A nanobody against a DUF739 family protein from Catenibacterium

The surface that the nanobody covered on this DUF739 family protein from Catenibacterium sp. was made of two short helical stretches and the loops around them, including segments near both ends of the chain. Every structure and binding outcome described here was computed, and none was measured in an experiment.

The target sequence was: MNEEISFDYSSLRGKIIEQFGTIKNFSEKWGHSYNTVSRKLNNKVSFSLQDIKETSKLLNIEPDEVPKYFFNLKVYKNKL

The starting nanobody, numbered sequentially along its chain, was: EVQLVESGGGLVQAGGSLRLSCVASGIDLNDDLNAWYRQPPGNERDWVATIIDDVIFYADSVKGRFTVSRDNAKNTLYLQMNSLEPEDTATYYCWDQDARIWGQGTLVTVSS

The predicted pose of the binder on its target:
Amino acid sequence: MNEEISFDYSSLRGKIIEQFGTIKNFSEKWGHSYNTVSRKLNNKVSFSLQDIKETSKLLNIEPDEVPKYFFNLKVYKNKL
Amino acid sequence: EVQLVESGGGLVQAGGSLRLSCVASGIDLNDDLNAWYRQPPGNERDWVATIIDDVIFYADSVKGRFTVSRDNAKNTLYLQMNSLEPEDTATYYCWDQDARIWGQGTLVTVSS
């Protein structure tokens, strides 16, 4: 196992921008600091179950769409 | 100390079945987000299935063939794999979102 786990949040970022314009606006509506939200989107802190429930409600993400936003892994760049 | 331990992997012929187990210690799986991922030889780790509360999501490639369940009394997540195909060959990993941990993996080899 390499030391880095990376989830692909590009679709989630796109949904946020589409509906809220900026990550900062989204973080305010969600009730978390921009730093907290940015760390989650940058794979520094994970999304909890509660986070997924709350963000899905705010972004109108249907249950069958949840995997595309939260569960995909990023393709690593593993060349030195 | 939080730990996930996968077991139940092995060699099976195409069309066969296996049941994987993931036993958790140091955390309670009840009402948590848990998932199965798999890593085929030489490839990236792919999502297989996730359980959140009562809701279960499956990757299209396994839907109808794989079933996730969770036994809260035994603190164990299961993956029942039926109608196995050679493309299902991979190391299978259990994931817990709250603790942000993987297990060590269990190898499933499906021969044709």

At the outset, the binder's CDR2 lay against target Leu49, Val66, Pro67 and Phe71, while CDR3 reached target Phe7, Ser46 and Phe47. The framework also took part, meeting target Ile5, Pro67, Phe71 and Leu73. Each design added binder mutations to the best design so far and was compared with it.

With T50I+F57I present, the binder's hold on the target was predicted to tighten. In CDR2, Ile50 kept threonine's contact with target Phe71 and added Pro67, while Ile57 gave up target Val66 and Phe71, kept Pro67 and reached Pro63. Replacing a hydroxyl with hydrocarbon plausibly suited this nonpolar patch, although the two mutations could not be separated here. Both were carried forward.

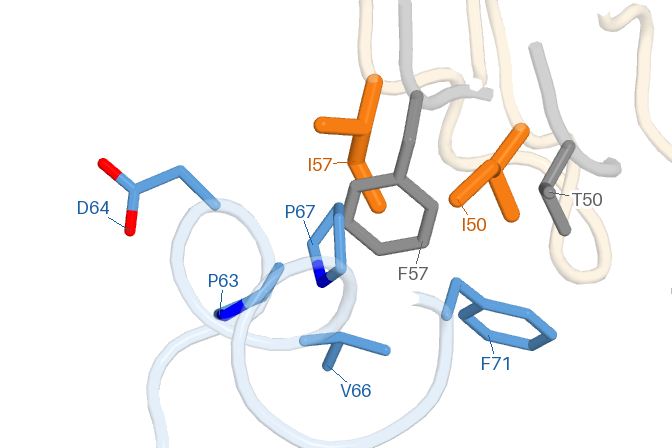
T50I and F57I near target Pro63, Val66, Pro67 and Phe71, with old side chains gray, new ones orange and target residues blue. Dashes in these pictures mark polar contacts in a single prediction; only those that persist from model to model count as bonds in the text.

The predicted consequence of I52L+Q97W was essentially preserved binding. Binder Leu52 rested on target Leu49 and Val66, which isoleucine had only grazed. In CDR3, Trp97 kept glutamine's contacts with the target's Phe47 backbone and Phe71 and added its Phe7 and Ile52. The extra packing brought no evident advantage, and the pair was set aside.

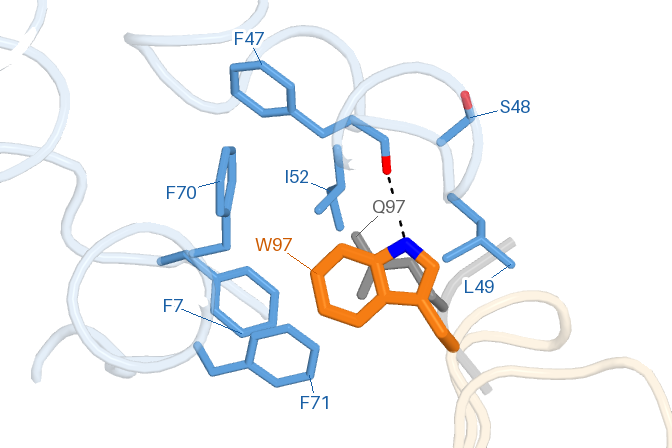
Q97W among target Phe7, Phe47, Ile52 and Phe71.

For I57Y+Q97F, the predicted outcome was a loss of affinity. Binder Tyr57 met the same two target prolines as isoleucine had. Phe97 touched target Ser48 and Phe71 but lost the hydrogen bond to the Phe47 backbone, a possible cost, since a phenyl ring cannot replace glutamine's polar amide.

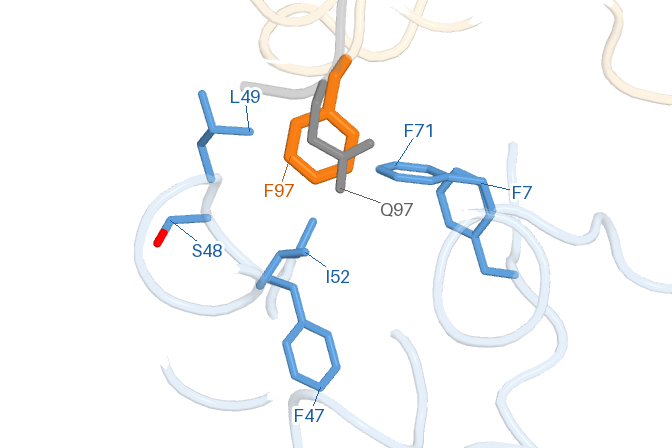
Q97F near target Phe47, Ser48 and Phe71.

With D53L+R100D, the computed outlook for binding was negative. The mutations removed binder Asp53's salt bridge to target Lys53, along with Arg100's hydrogen bond to the target's Ile5 backbone and its packing on Ser46. The complex could not be modelled with confidence, so the new contacts were unknown.

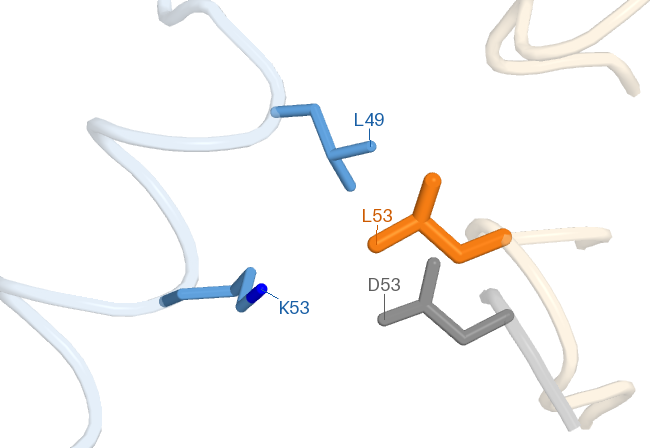
D53L near target Leu49 and Lys53.

Predicted binding with L33Q+D98Y worsened. In CDR1, Leu33 had touched both Leu49 and Phe71 of the target, whereas the more polar glutamine kept only Leu49. Binder Tyr98 made no lasting contact where aspartate had hydrogen-bonded to the target's Leu49 backbone. Either loss could have mattered.

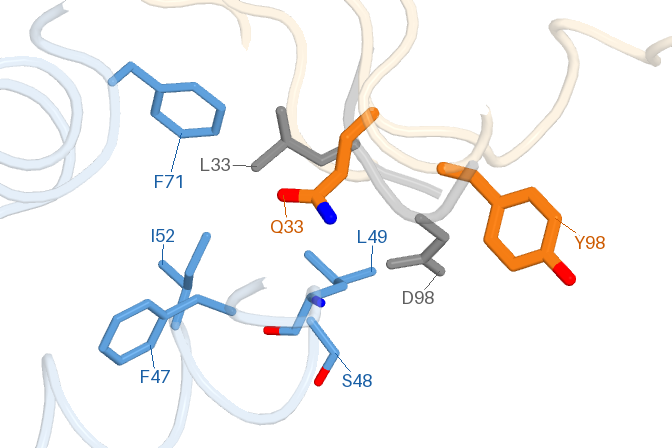
L33Q and D98Y near target Ser48, Leu49 and Phe71.

For binding to the target, I50W+Q97F was predicted to be strongly detrimental. No reliable binding geometry emerged. Tryptophan may have been too large for the space that binder Ile50 filled against target Pro67 and Phe71, though Q97F had already appeared in one weaker design.

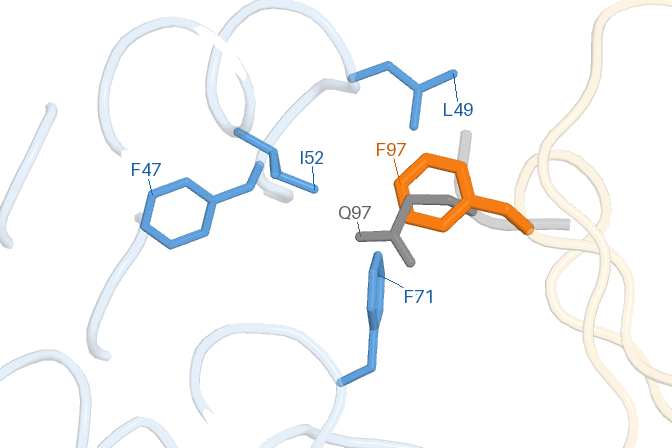
Q97F near target Phe47, Leu49, Ile52 and Phe71.

With D98Y+R100L in place, the modelled hold on the target stayed about the same. Binder Tyr98 again lost the bond to target Leu49, and Leu100 kept the packing on target Ser46 without arginine's bond to Ile5. Both bonds thus seemed dispensable, which pointed toward L33Q as the earlier liability. Neither mutation was kept.

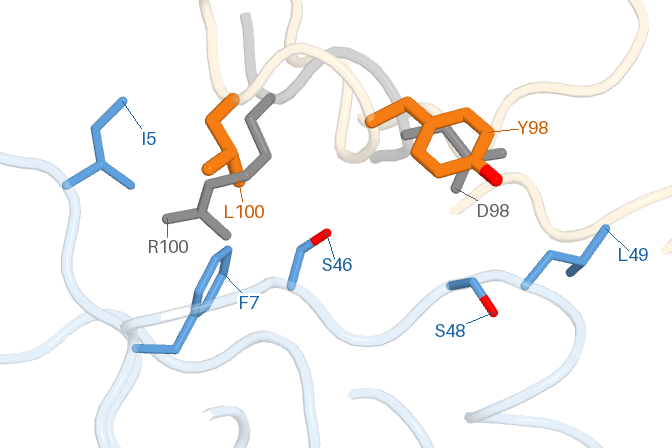
D98Y and R100L near target Ile5, Ser46 and Leu49.

The expected consequence of L33Y+R100S was weakened binding. Binder Tyr33 lay against target Ser48 and Leu49 but, like glutamine before it, missed Phe71. The short Ser100 kept neither of arginine's contacts, and binder Trp95 lost touch with target Ile5. Leucine appeared to fit position 33 better, although the serine may have shared the blame.

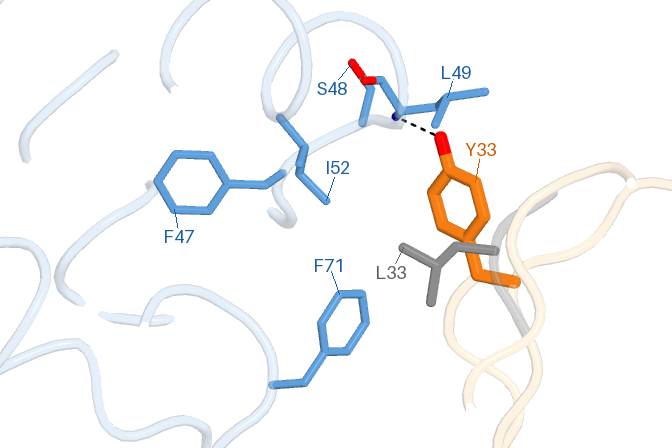
L33Y near target Ser48, Leu49 and Phe71.

For N30S+I57F, the prediction was little change in affinity. Binder position 30 stayed clear of the target with either side chain, and the restored Phe57 added target Val66 to the two prolines. This tolerance suggested that T50I had supplied most of the first gain. The best design so far stood.

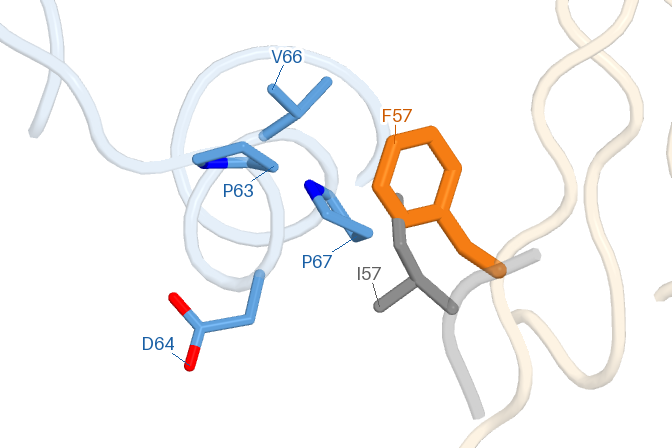
I57F near target Pro63, Val66 and Pro67.

With I52T+D53Y, the predicted binding outlook was unfavorable. Binder Thr52 lost even isoleucine's light touch on target Leu49, Lys53 and Val66, and Tyr53 only brushed the lysine with which aspartate had paired. CDR2 had given up both nonpolar bulk and a complementary charge.

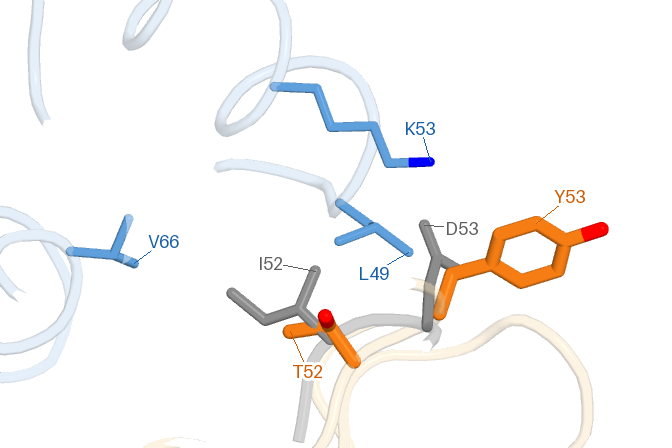
I52T and D53Y near target Leu49, Lys53 and Val66.

Computed binding with I50S+I57V declined. Binder Ser50 kept target Phe71 but lost Pro67, and Val57 traded target Pro63 for Asp64 while keeping Pro67. The smaller side chains probably covered the nonpolar patch less well, and new contacts elsewhere did not compensate.

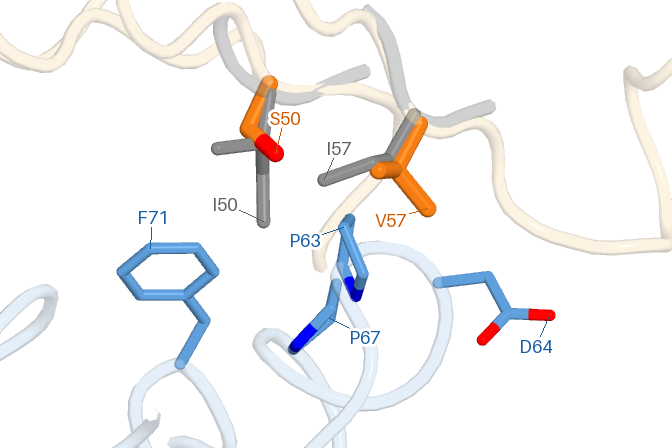
I50S and I57V near target Pro63, Asp64, Pro67 and Phe71.

For binding, D31E+Q97P was predicted to be highly beneficial. Binder Glu31 made no steady contact where aspartate had grazed target Leu49. Pro97 exchanged glutamine's contacts with target Phe47 and Phe71 for a hydrogen bond from its own backbone to Ser46. In CDR1, Asp32 now met target Leu49 and Leu33 reached target Ile52. Proline restricts backbone motion and may have settled CDR3 into a favorable shape, but its effect was not isolated. Both mutations were carried forward.

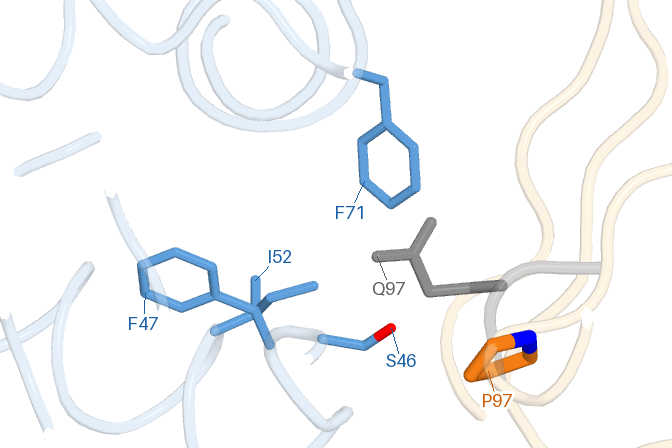
Q97P near target Ser46, Phe47, Ile52 and Phe71.

With D53R+A99G present, the binder's hold was predicted to loosen greatly. Binder Arg53 still touched target Leu49, but put a positive charge beside target Lys53 in place of a salt bridge. Gly99 grazed target Ile5 as alanine had, and contacts with target Glu3, Ile52 and Val66 disappeared elsewhere. Repulsion was a likely cause, perhaps compounded by a more flexible CDR3.

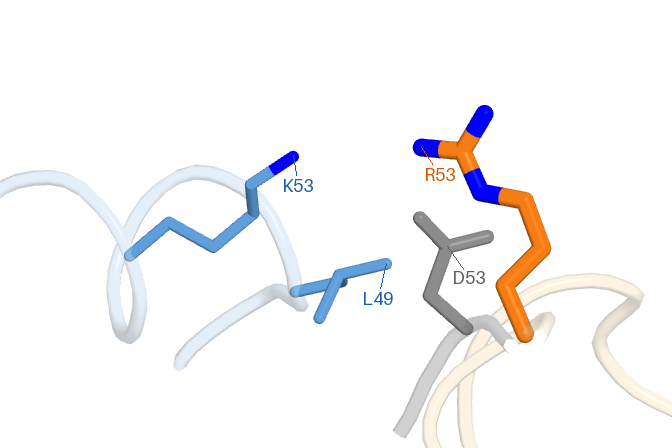
D53R near target Leu49 and Lys53.

The predicted consequence of I52L+V55L was strengthened binding. Binder Leu52 added target Phe71 to Leu49 and Val66, and Leu55 just reached target Pro63, where valine had made no stable contact. Better nonpolar packing apparently outweighed the loss of binder Asp53's salt bridge. Since I52L had brought no gain alongside Q97W, its value may have depended on its neighbors. This became the best design so far.

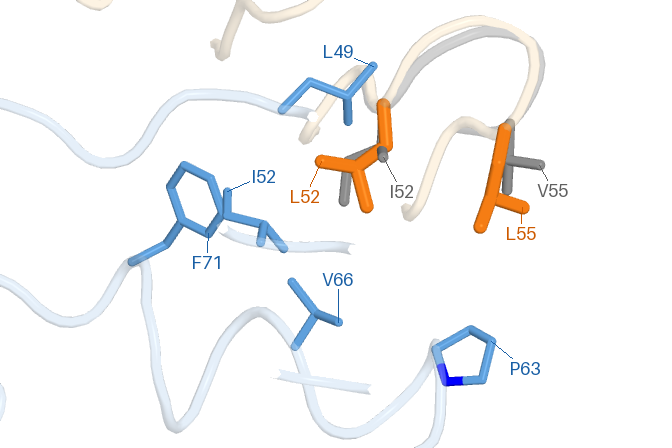
I52L and V55L near target Leu49, Ile52, Pro63, Val66 and Phe71.

For L55I+R100E, the computed outcome was a large loss of affinity. Binder Ile55 skimmed target Pro63 just as leucine had. Arg100 had by now bonded to the backbones of target Ile5 and Lys44, but glutamate held neither, and framework Arg45 lost its salt bridge to target Glu3. An acid may have been unwelcome so near the target's Glu3 and Glu4, consistent with the earlier design containing R100D.

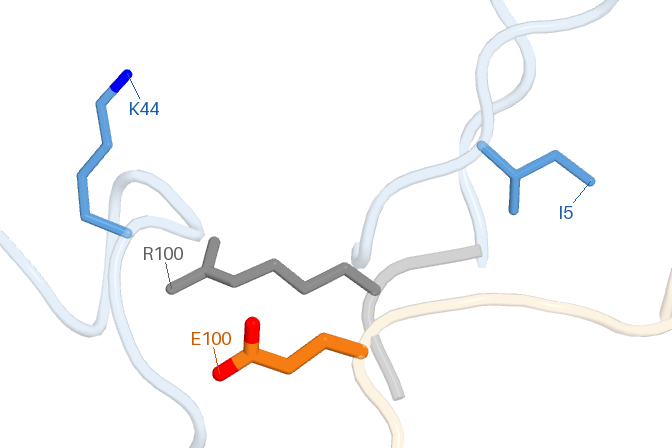
R100E near target Ile5 and Lys44.

With R100W+I101Y, the modelled outlook for binding was neutral. Binder Trp100 kept the backbone pairing with target Ile5 and lay against Lys44 and Val45 instead of hydrogen-bonding to Lys44. Tyr101 extended isoleucine's contact with target Asn2 to Glu3 and Glu4. A positive charge at position 100 thus seemed unnecessary, but the pair was not adopted.

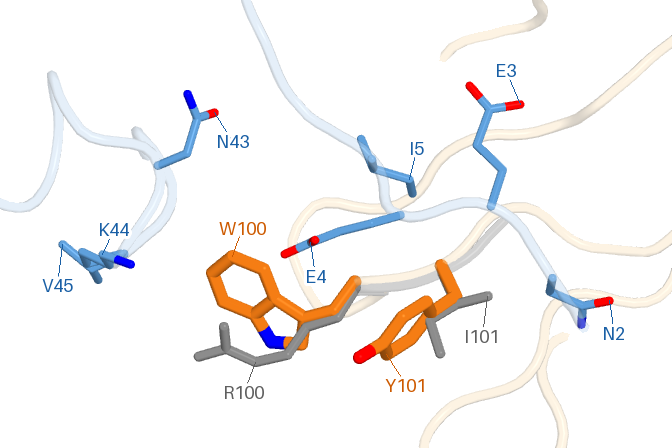
R100W and I101Y near target Asn2, Glu3, Glu4, Ile5, Lys44 and Val45.

Predicted binding with D32G+D53Q held roughly steady. Binder Gly32 retained only a trace of aspartate's packing on target Leu49, and binder Leu52 lost target Phe71. Gln53 stayed on target Leu49 and hydrogen-bonded to Lys53, suggesting that a neutral polar group could serve beside the lysine. The best design so far was unchanged.

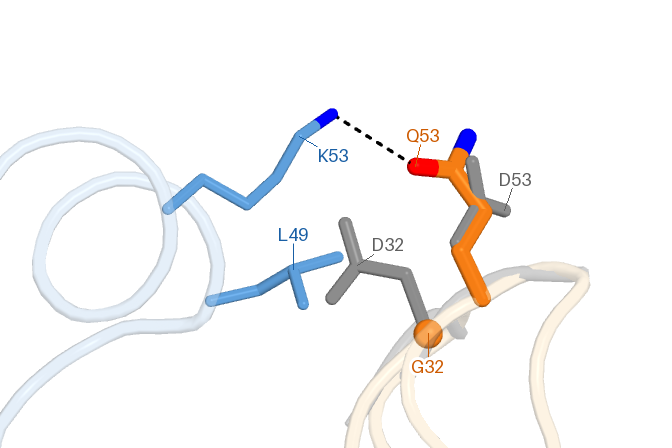
D32G and D53Q near target Leu49 and Lys53.

For binding to the target, I50W+W95K was expected to be severely detrimental. As before with Trp50, no dependable complex was obtained. Besides possible crowding at that position, a charged lysine had replaced the binder ring that covered target Ile5, Phe7 and Phe71, and either change might have sufficed.

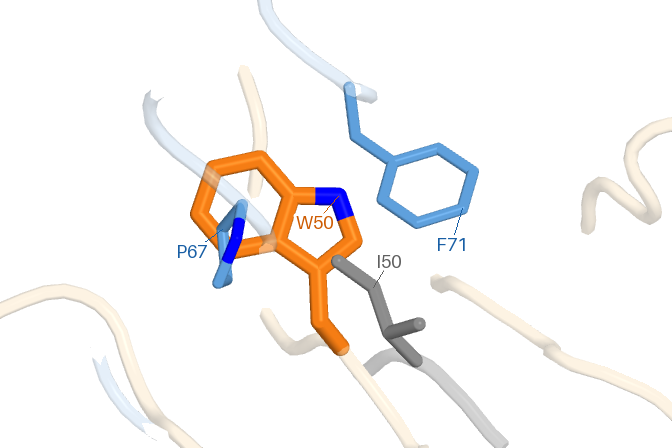
I50W near target Pro67 and Phe71.

With I50T+I57F in place, the predicted hold on the target loosened markedly. These mutations restored two starting residues. Binder Thr50 kept target Phe71 but lost Pro67, while Phe57 touched Pro63 as well as Pro67. Binder Leu52 shifted from target Val66 and Phe71 toward target Ile52. Because Phe57 had been tolerated earlier, losing Ile50 was the likelier cause.

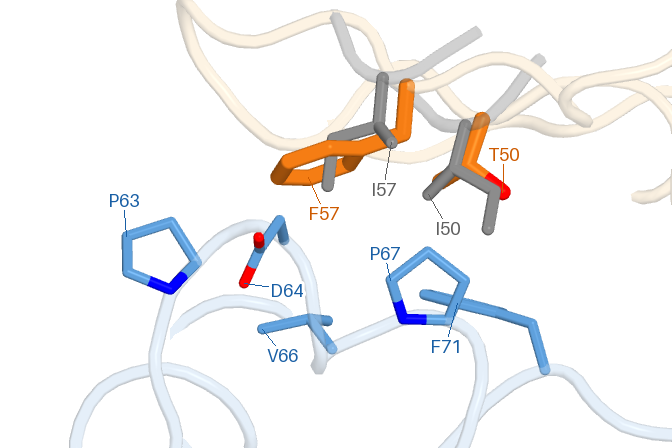
I50T and I57F near target Pro63, Val66, Pro67 and Phe71.

The best design overall combined D31E+T50I+I52L+V55L+F57I+Q97P. It was predicted to bind far better than the starting nanobody, through a confidently modelled interface.

Its sequence was: EVQLVESGGGLVQAGGSLRLSCVASGIDLNEDLNAWYRQPPGNERDWVAIILDDLIIYADSVKGRFTVSRDNAKNTLYLQMNSLEPEDTATYYCWDPDARIWGQGTLVTVSS

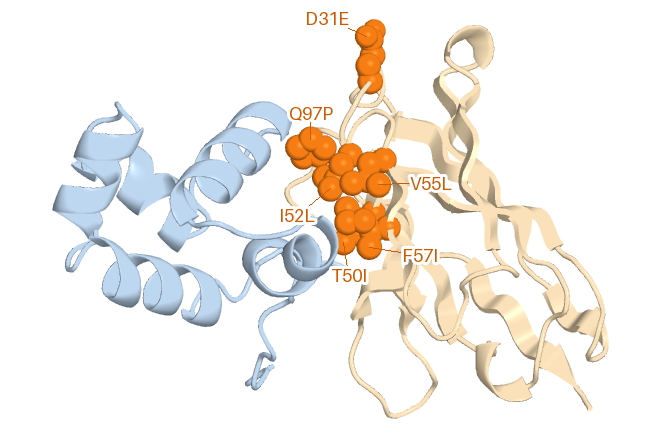
The whole final complex, with the target pale blue, the binder pale orange and the side chains that differ from the start shown as orange spheres.

The predictions favored a binder that covered target Leu49, Val66, Pro67 and Phe71 with medium-sized aliphatic side chains: leucine at binder positions 33 and 52 and isoleucine at 50, with either isoleucine or phenylalanine tolerated at 57. In CDR3 they favored the design with Pro97, whose backbone bonded to target Ser46, and with Trp95 retained over target Ile5, Phe7 and Phe71. Framework Tyr37, Arg45, Trp47 and Trp102, never varied, completed the interface around target Glu3, Pro67, Phe71 and Leu73.

At the edges, the predictions accepted aspartate or glutamine at binder position 53 and a large side chain such as arginine, leucine or tryptophan at 100. They disfavored designs with a positive charge facing target Lys53, an acid at 100, glutamine or tyrosine at 33, phenylalanine at 97, threonine at 52, lysine at 95, or either a small polar residue or tryptophan at 50. Because the mutations came in pairs, these preferences remained inferences about predicted binding.